The target is a bacterial ferredoxin.

Target sequence: MARIIQNYEECIGCGTCAALCPKFWEMVEGEAKARPIGGKKDEETGEYELEVEESEIGCNQEAADACPVQIIQIR

Starting minibinder sequence: SPKFKSKKELRAVFAEHPEIREEIIKKAVELKDKYPDDKEKARKELREYVDEKFKEAGSEEAREIFIEIFERIL

Modelled complex:
Amino acid sequence: MARIIQNYEECIGCGTCAALCPKFWEMVEGEAKARPIGGKKDEETGEYELEVEESEIGCNQEAADACPVQIIQIR
Amino acid sequence: SPKFKSKKELRAVFAEHPEIREEIIKKAVELKDKYPDDKEKARKELREYVDEKFKEAGSEEAREIFIEIFERIL
Repeated sequence: MARIIQNYEECIGCGTCAALCPKFWEMVEGEAKARPIGGKKDEETGEYELEVEESEIGCNQEAADACPVQIIQIR
Repeated sequence: SPKFKSKKELRAVFAEHPEIREEIIKKAVELKDKYPDDKEKARKELREYVDEKFKEAGSEEAREIFIEIFERIL
């Protein structure tokens, strides 16, 4: 299992991750930020987390690499 | 350079130009696919496209931010 972690509060809303990886990333209407589709928000940290099979990391690596504020981690 | 802007300032720039942001993103993805082995050509065409989108509407600063941020797609 791989964990995709996003520091949502620090997202600048550029939309790069959703463009490169629309299977796993969406723009949040009303907040002008992105989040991982089906991710769970940690109420204390404000981070989103999504678990995927390691074979399903796919475009998430590209999205993480291209994030201009480097707030997406794959652990 | 976007490296010198706060995240709050960058969000404001994107909020001011939502339609241009969407158009530039689509173009960058298109150019990435069109020139997978010639990133310099893709970068040149992206800059030309961004220049065209901002010739009537944006600040020089917003134009530079859009170029630097969305070149990362390429």

All structures and effects on binding described here come from computation, and none has been measured.

The first mutant changes binder Lys7 to Arg and Phe70 to His, and it scores above the starting design. In helix 1, Arg7 keeps the lysine's salt bridge to target Glu10 and its contacts with Ile12 and Val69, while adding a hydrogen bond to the Val69 backbone. In helix 4, Phe70 rests against target Cys14, whereas His70 hydrogen-bonds to that residue's backbone. Other backbone bonds rearrange: binder Arg11 gains one to target Glu9, binder Arg21 shifts from target Cys14 to Gly13, and binder Arg72 loses those to target Asp65 and Cys67. Both new side chains plausibly suit the exposed target backbone, though their effects cannot be separated. This mutant becomes the baseline, the design on which further mutations are made.

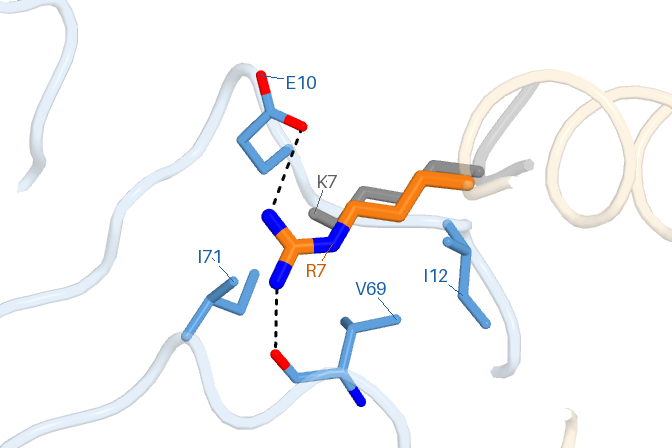
Binder Lys7 to Arg beside target Glu10, Ile12, Val69 and Ile71, with the old side chain gray, the new one orange and target residues blue. Only one of the repeated predictions is pictured each time, with dashes for its possible hydrogen bonds; the text goes by what most predictions agree on, which may be fewer bonds.

Changing Leu10 to Asn and Arg72 to Ser is predicted to be severely damaging. In the baseline, Leu10 of helix 1 lies against target Ile12, and Arg72 of helix 4 touches target Ala66 and Pro68 while bonding to the Ala66 backbone. The mutant cannot be placed reliably on the target, so its contacts are unknown. Asparagine is probably a poor partner for isoleucine, and serine may be too short to replace arginine. Neither is kept.

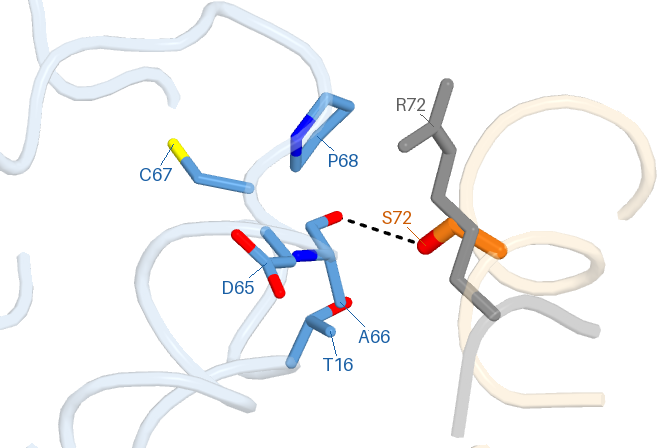
Binder Arg72 to Ser, with target Thr16 and Asp65 through Pro68.

A mutant combining Arg11 to Leu, Arg21 to Lys and Ile69 to Phe scores far below the baseline and is discarded. Leu11 in helix 1 touches target Ile12, Ala32 and Lys33 but cannot make the arginine's hydrogen bonds to the Glu9 and Cys11 backbone. Lys21 in helix 2 preserves the contacts with target Gly13 and Cys14. Phe69 in helix 4 stays on target Pro68 but exchanges Cys14 for Ile12. The lost bonds and the bulkier residue at position 69 are both plausible causes.

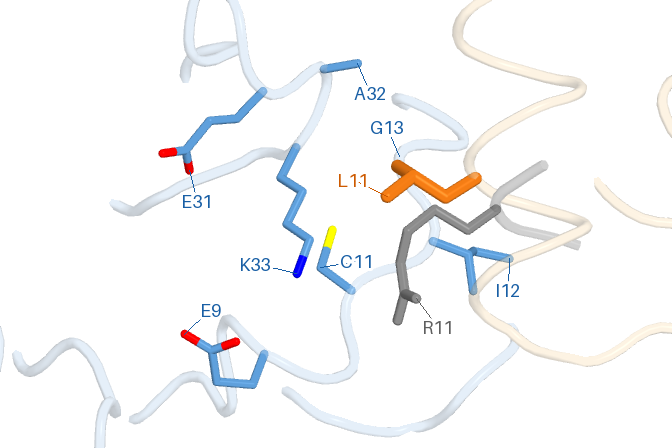
Binder Arg11 to Leu among target Glu9, Cys11, Ile12, Ala32 and Lys33.

The combination of Pro2 to Tyr, Arg11 to Tyr and Asp37 to Asn is computed to be favorable. Tyr2, in the binder's N-terminal loop, touches target Pro68 as the proline does. Tyr11 gives up the arginine's backbone bonds but spreads across target Ile12, Ala32 and Lys33, and it removes a positive charge from beside that lysine. A broad, neutral ring may therefore fit this patch better. Binder loop position 37 has no stable target contact before or after, and binder Arg72 loses its packing against target Ala66. All three mutations enter the baseline, with no individual credit assignable.

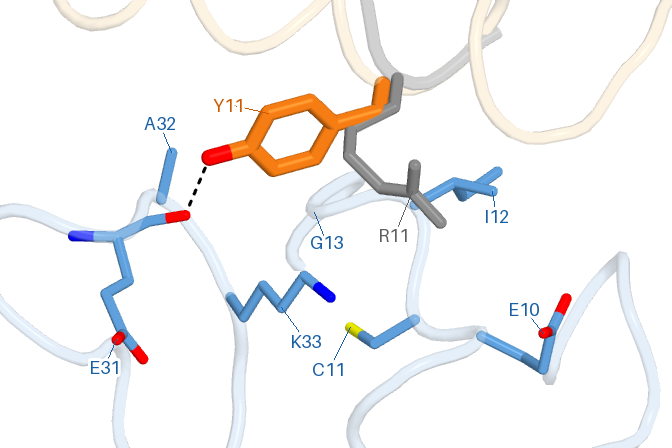
Binder Arg11 to Tyr, with target Glu10 through Gly13 and Glu31 through Lys33.

Mutating Glu22 to Asp and Glu23 to Ala, both in binder helix 2, is predicted to be beneficial, and both changes are carried forward. Glu22 only grazes target Met27, and Asp22, Glu23 and Ala23 make no lasting contact. Elsewhere, binder Ile73 gains a contact with target Leu20. The contacts at the mutated positions do not explain the result, although removing a negative charge could help against an acidic target.

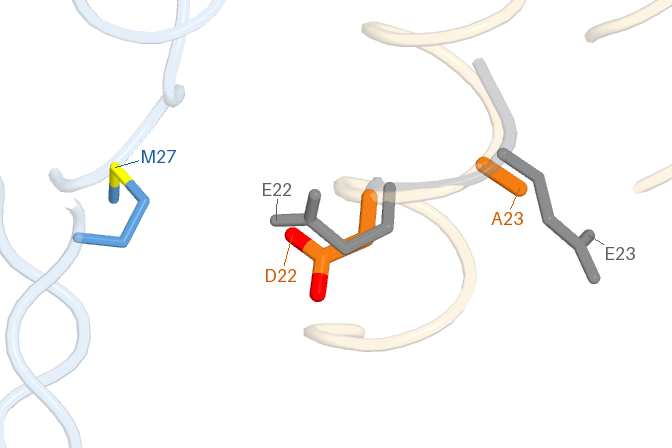
Binder Glu22 to Asp and Glu23 to Ala, shown with target Met27.

With Tyr2 to Leu and Tyr11 to Phe, the design scores below the baseline, so both tyrosines stay. Leu2 fails to hold target Pro68. Phe11 still touches target Ile12, Ala32 and Lys33, but it loses Glu31, whose backbone is hydrogen-bonded to Tyr11 in the current baseline. This suggests a role for the tyrosine hydroxyl, though the loss at position 2 may also contribute.

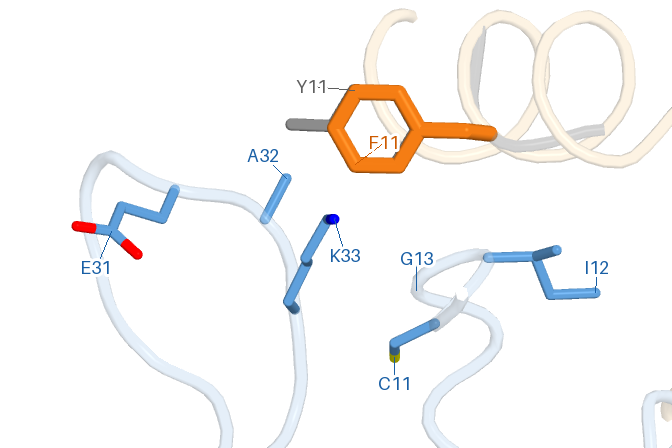
Binder Tyr11 to Phe near target Ile12, Glu31, Ala32 and Lys33.

The helix 1 pair Phe14 to Leu and Ala15 to Leu is computed to be unfavorable and is not retained. Phe14 covers target Ile12, Gly13 and Cys14, while Leu14 misses the glycine, perhaps because a flat ring lies better along exposed backbone. Position 15 only brushes target Ala32 with either side chain. Binder Arg72 regains packing with target Ala66, but binder Tyr11 leaves target Ala32, and binder Ile25 and Val29 leave target Ala19.

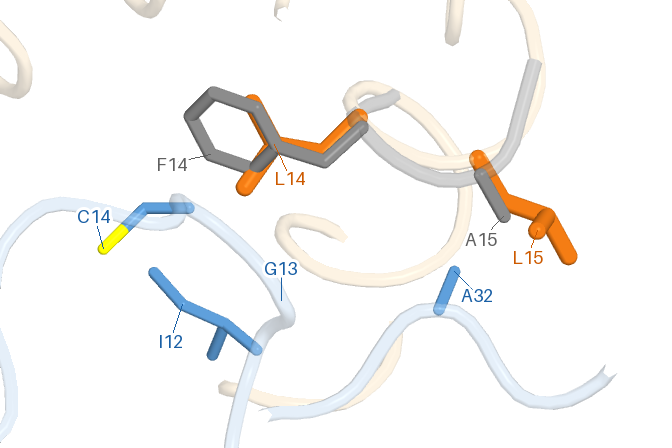
Binder Phe14 to Leu and Ala15 to Leu, with target Ile12, Gly13, Cys14 and Ala32.

Changing Tyr2 to Ser while reverting Tyr11 to Arg is predicted to be strongly deleterious. The small serine loses target Pro68. Arg11 recovers its bonds to the backbone of target Glu9 and Cys11, but it gives up Glu31 and Ala32 and again places a positive charge near Lys33. Binder Ile73 also loses target Leu20. The recovered bonds apparently cannot offset these costs, and the baseline stands.

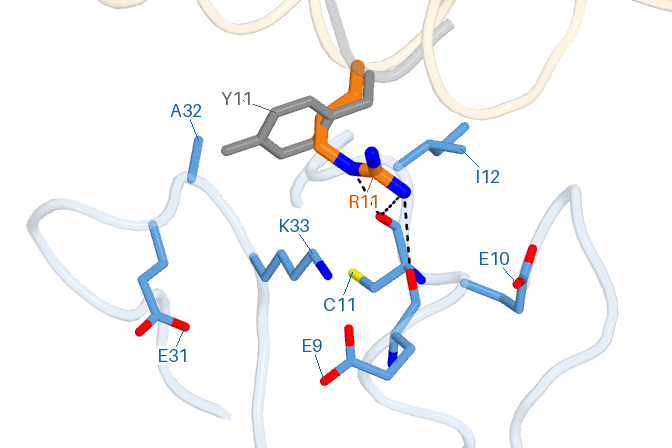
Binder Tyr11 to Arg, with target Glu9 through Ile12 and Glu31 through Lys33.

Together, Ile25 to Phe, Ile69 to Thr and Arg72 to Ala score far below the baseline and are dropped. Ile25 in helix 2 normally sits against target Gly15 and Ala19, Ile69 spans target Cys14 and Pro68, and Arg72 bonds to the backbone of target Asp65 and Ala66. No dependable arrangement of the mutant complex emerges. Crowding at position 25, reduced hydrophobic surface at 69 and missing hydrogen bonds at 72 are all possible reasons.

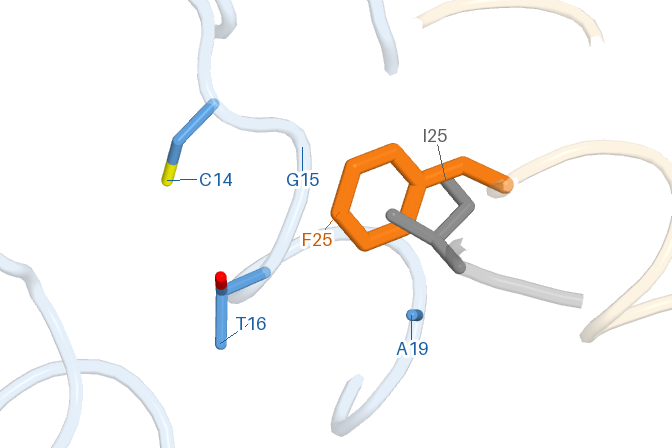
Binder Ile25 to Phe beside target Cys14, Gly15, Thr16 and Ala19.

The mutant carrying Phe14 to Gln, Val29 to Pro and His70 to Phe is computed to be highly unfavorable. Its position on the target is uncertain, and it is set aside. The mutations remove the ring over target Ile12 through Cys14, the valine against target Ala19, and the histidine bonded to the target Cys14 backbone. Proline may also distort binder helix 2. Since Phe70 forms part of the starting interface, the other two changes seem likelier sources of so large a disruption.

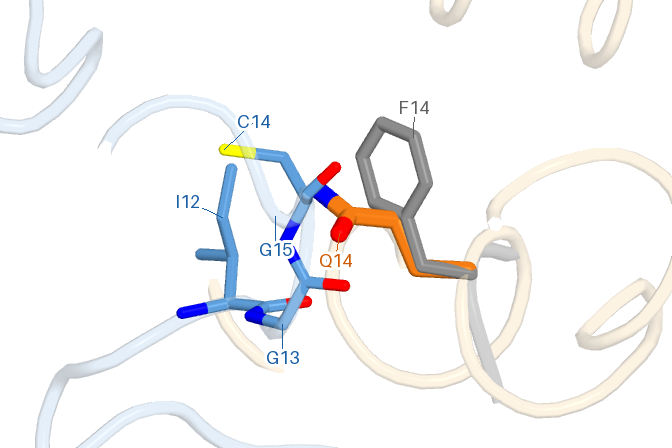
Binder Phe14 to Gln, laid onto the baseline's pose, with target Ile12 through Gly15.

Mutating Tyr2 to Arg and Arg72 to Glu is predicted to be very damaging, and neither change is adopted. Both positions lose target Pro68, and neither new residue finds a stable partner. Glutamate cannot donate the arginine's hydrogen bonds to the backbone of target Asp65 and Ala66, and it is probably repelled by the Asp65 side chain.

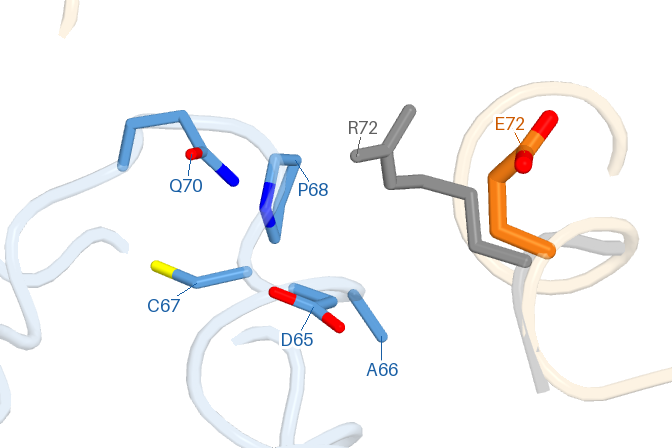
Binder Arg72 to Glu, with target Asp65 through Pro68 and Gln70.

A design with Tyr11 to Gln and Lys32 to Glu scores far below the baseline, which is unchanged. Gln11 retains only target Ile12, leaving the Glu31 to Lys33 stretch uncovered. In helix 2, binder Lys32 forms a salt bridge with target Glu62, which the charge reversal removes and may turn into repulsion. The binder also appears to shift: its Ile25 gains target Ala18 and Met27, and its Val29 moves from target Ala19 to Pro22. Its Tyr2 loses target Pro68, and its Arg72 loses the bond to target Ala66.

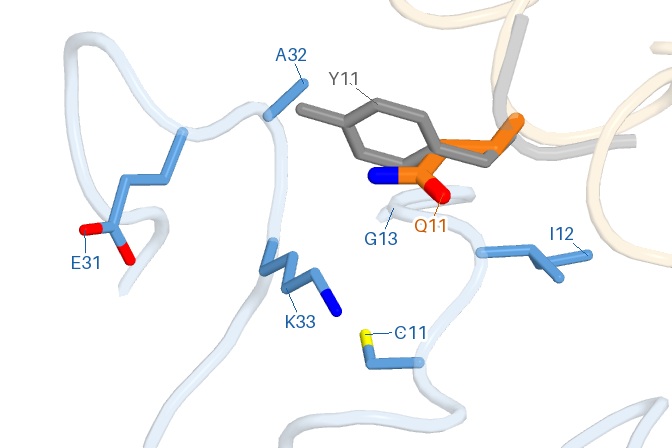
Binder Tyr11 to Gln, with target Cys11 through Gly13 and Glu31 through Lys33.

Introducing Arg21 to Asn, His70 to Ile and Arg72 to Tyr is predicted to be sharply deleterious. Each original side chain hydrogen-bonds to the target backbone: Arg21 at Gly13, His70 at Cys14, and Arg72 at Asp65 and Ala66. The mutant yields no trustworthy model of the complex, but a shorter, a nonpolar and a more rigid replacement would plausibly fail to reproduce those bonds. None is carried forward.

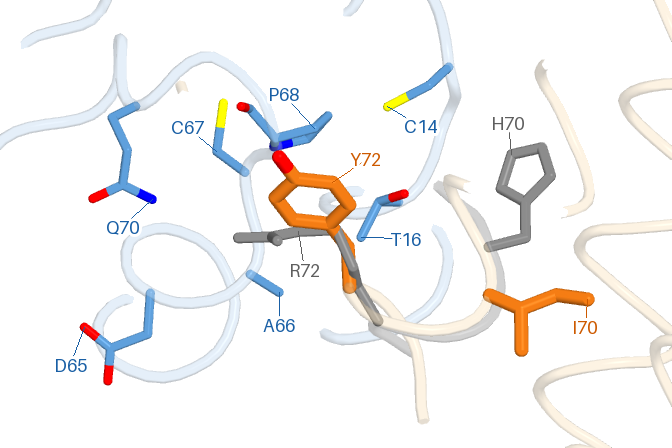
Binder Arg72 to Tyr and His70 to Ile, laid onto the baseline's pose, with target Cys14, Thr16 and Asp65 through Pro68.

Pairing Arg7 to Tyr with Tyr11 to Phe is computed to be strongly unfavorable, and the pair is rejected. Tyr7 still touches target Glu10 and Ile12 but loses the salt bridge and all contact with Val69. Phe11 again lacks the bond to target Glu31, and binder Ile73 loses target Leu20. The penalty exceeds that of the earlier Phe11 mutant, which suggests, without isolating it, a substantial contribution from Arg7.

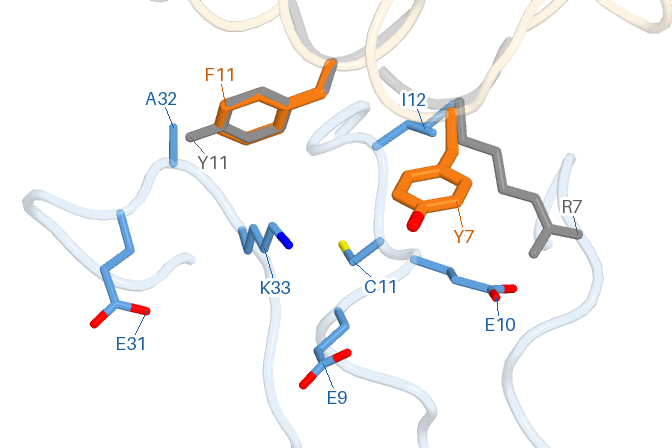
Binder Arg7 to Tyr and Tyr11 to Phe, with target Glu9 through Ile12 and Glu31 through Lys33.

With Tyr2 to Phe and Arg21 to Tyr, the mutant scores far below the baseline and is not kept. Phe2 makes only glancing contact with target Pro68. Tyr21 remains against target Cys14 but lacks the arginine's bond to the Gly13 backbone. Helix 1 seems to loosen as well, since binder Arg7 loses target Ile12, and binder Tyr11 loses target Ala32 and its bond to Glu31. The cost may thus extend beyond the mutated positions.

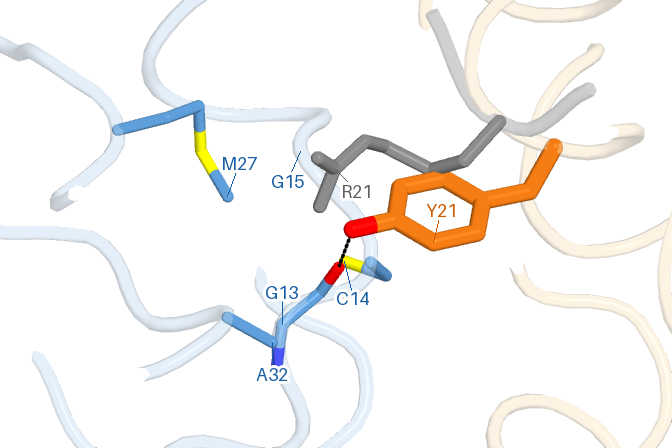
Binder Arg21 to Tyr, with target Gly13, Cys14, Gly15, Met27 and Ala32.

Changing Tyr2 to Met and Lys32 to Asp is predicted to be severely damaging, so the baseline is retained. The mutations remove the ring on target Pro68 and the positive partner of target Glu62. New contacts cannot be assigned because the binder's placement is unreliable, but the result is consistent with an acid at position 32 being unwelcome near that glutamate.

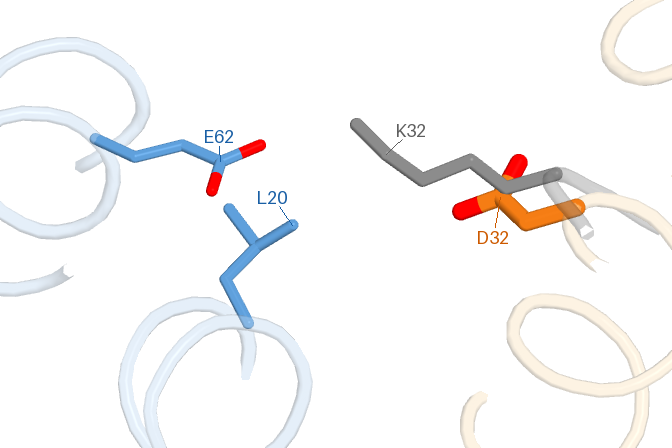
Binder Lys32 to Asp, laid onto the baseline's pose, with target Leu20 and Glu62.

The combination of Tyr2 to Ile and Ile69 to Tyr is computed to be highly unfavorable and is discarded. Ile2 does not maintain contact with target Pro68. Tyr69 keeps target Pro68 but trades Cys14 for Ile12, just as Phe69 does. An aromatic ring may be too large for the space that isoleucine fills, although neither ring is tested alone.

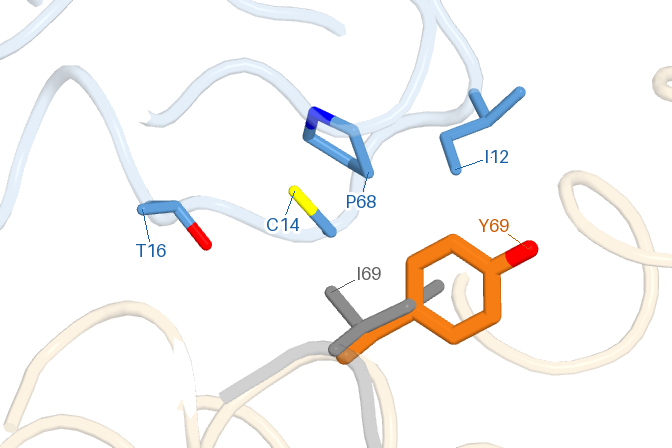
Binder Ile69 to Tyr among target Ile12, Cys14, Thr16 and Pro68.

The best design overall therefore carries Pro2 to Tyr, Lys7 to Arg, Arg11 to Tyr, Glu22 to Asp, Glu23 to Ala, Asp37 to Asn and Phe70 to His. It scores far above the starting design, and its interface is predicted with confidence.

Final sequence: SYKFKSRKELYAVFAEHPEIRDAIIKKAVELKDKYPNDKEKARKELREYVDEKFKEAGSEEAREIFIEIHERIL

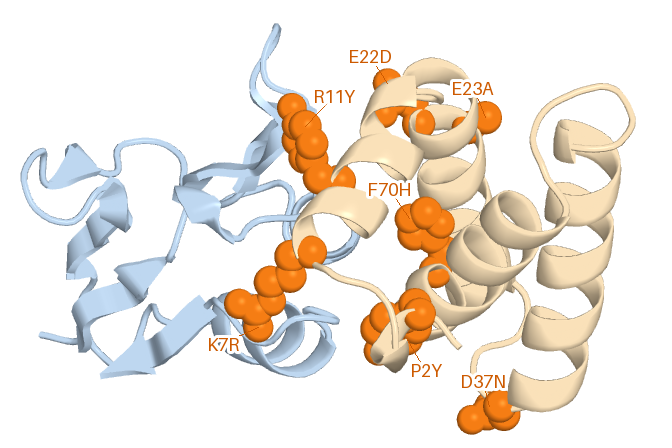
The final complex, with the target pale blue, the binder pale orange and side chains that differ from the start as orange spheres.

The predictions favor a binder that covers the target loops around Ile12, Cys14 and Pro68 with hydrophobic side chains while hydrogen-bonding to the nearby backbone. Aromatic rings are preferred at binder Tyr2, on target Pro68, and binder Phe14, across target Ile12 through Cys14. Binder Tyr11 offers a neutral ring beside target Lys33 and a hydroxyl for the Glu31 backbone. Aliphatic residues complete the surface: binder Leu10 meets target Ile12, binder Ile69 spans target Cys14 and Pro68, and binder Ile25, Val29 and Ile73 gather around target Ala19.

The favored polar residues are hydrogen-bond donors, mostly positively charged. Binder Arg7 and Lys32 pair with target Glu10 and Glu62, respectively, while binder Arg7, Arg21, His70 and Arg72 reach the target backbone. Because every mutant combines several changes, these preferences remain inferences. With that limit, the predictions argue against acids at binder positions 32 and 72, a positive charge at 11, aromatic rings at 7, 21 and 69, and smaller or more polar replacements for the hydrophobic residues at 10, 14 and 69.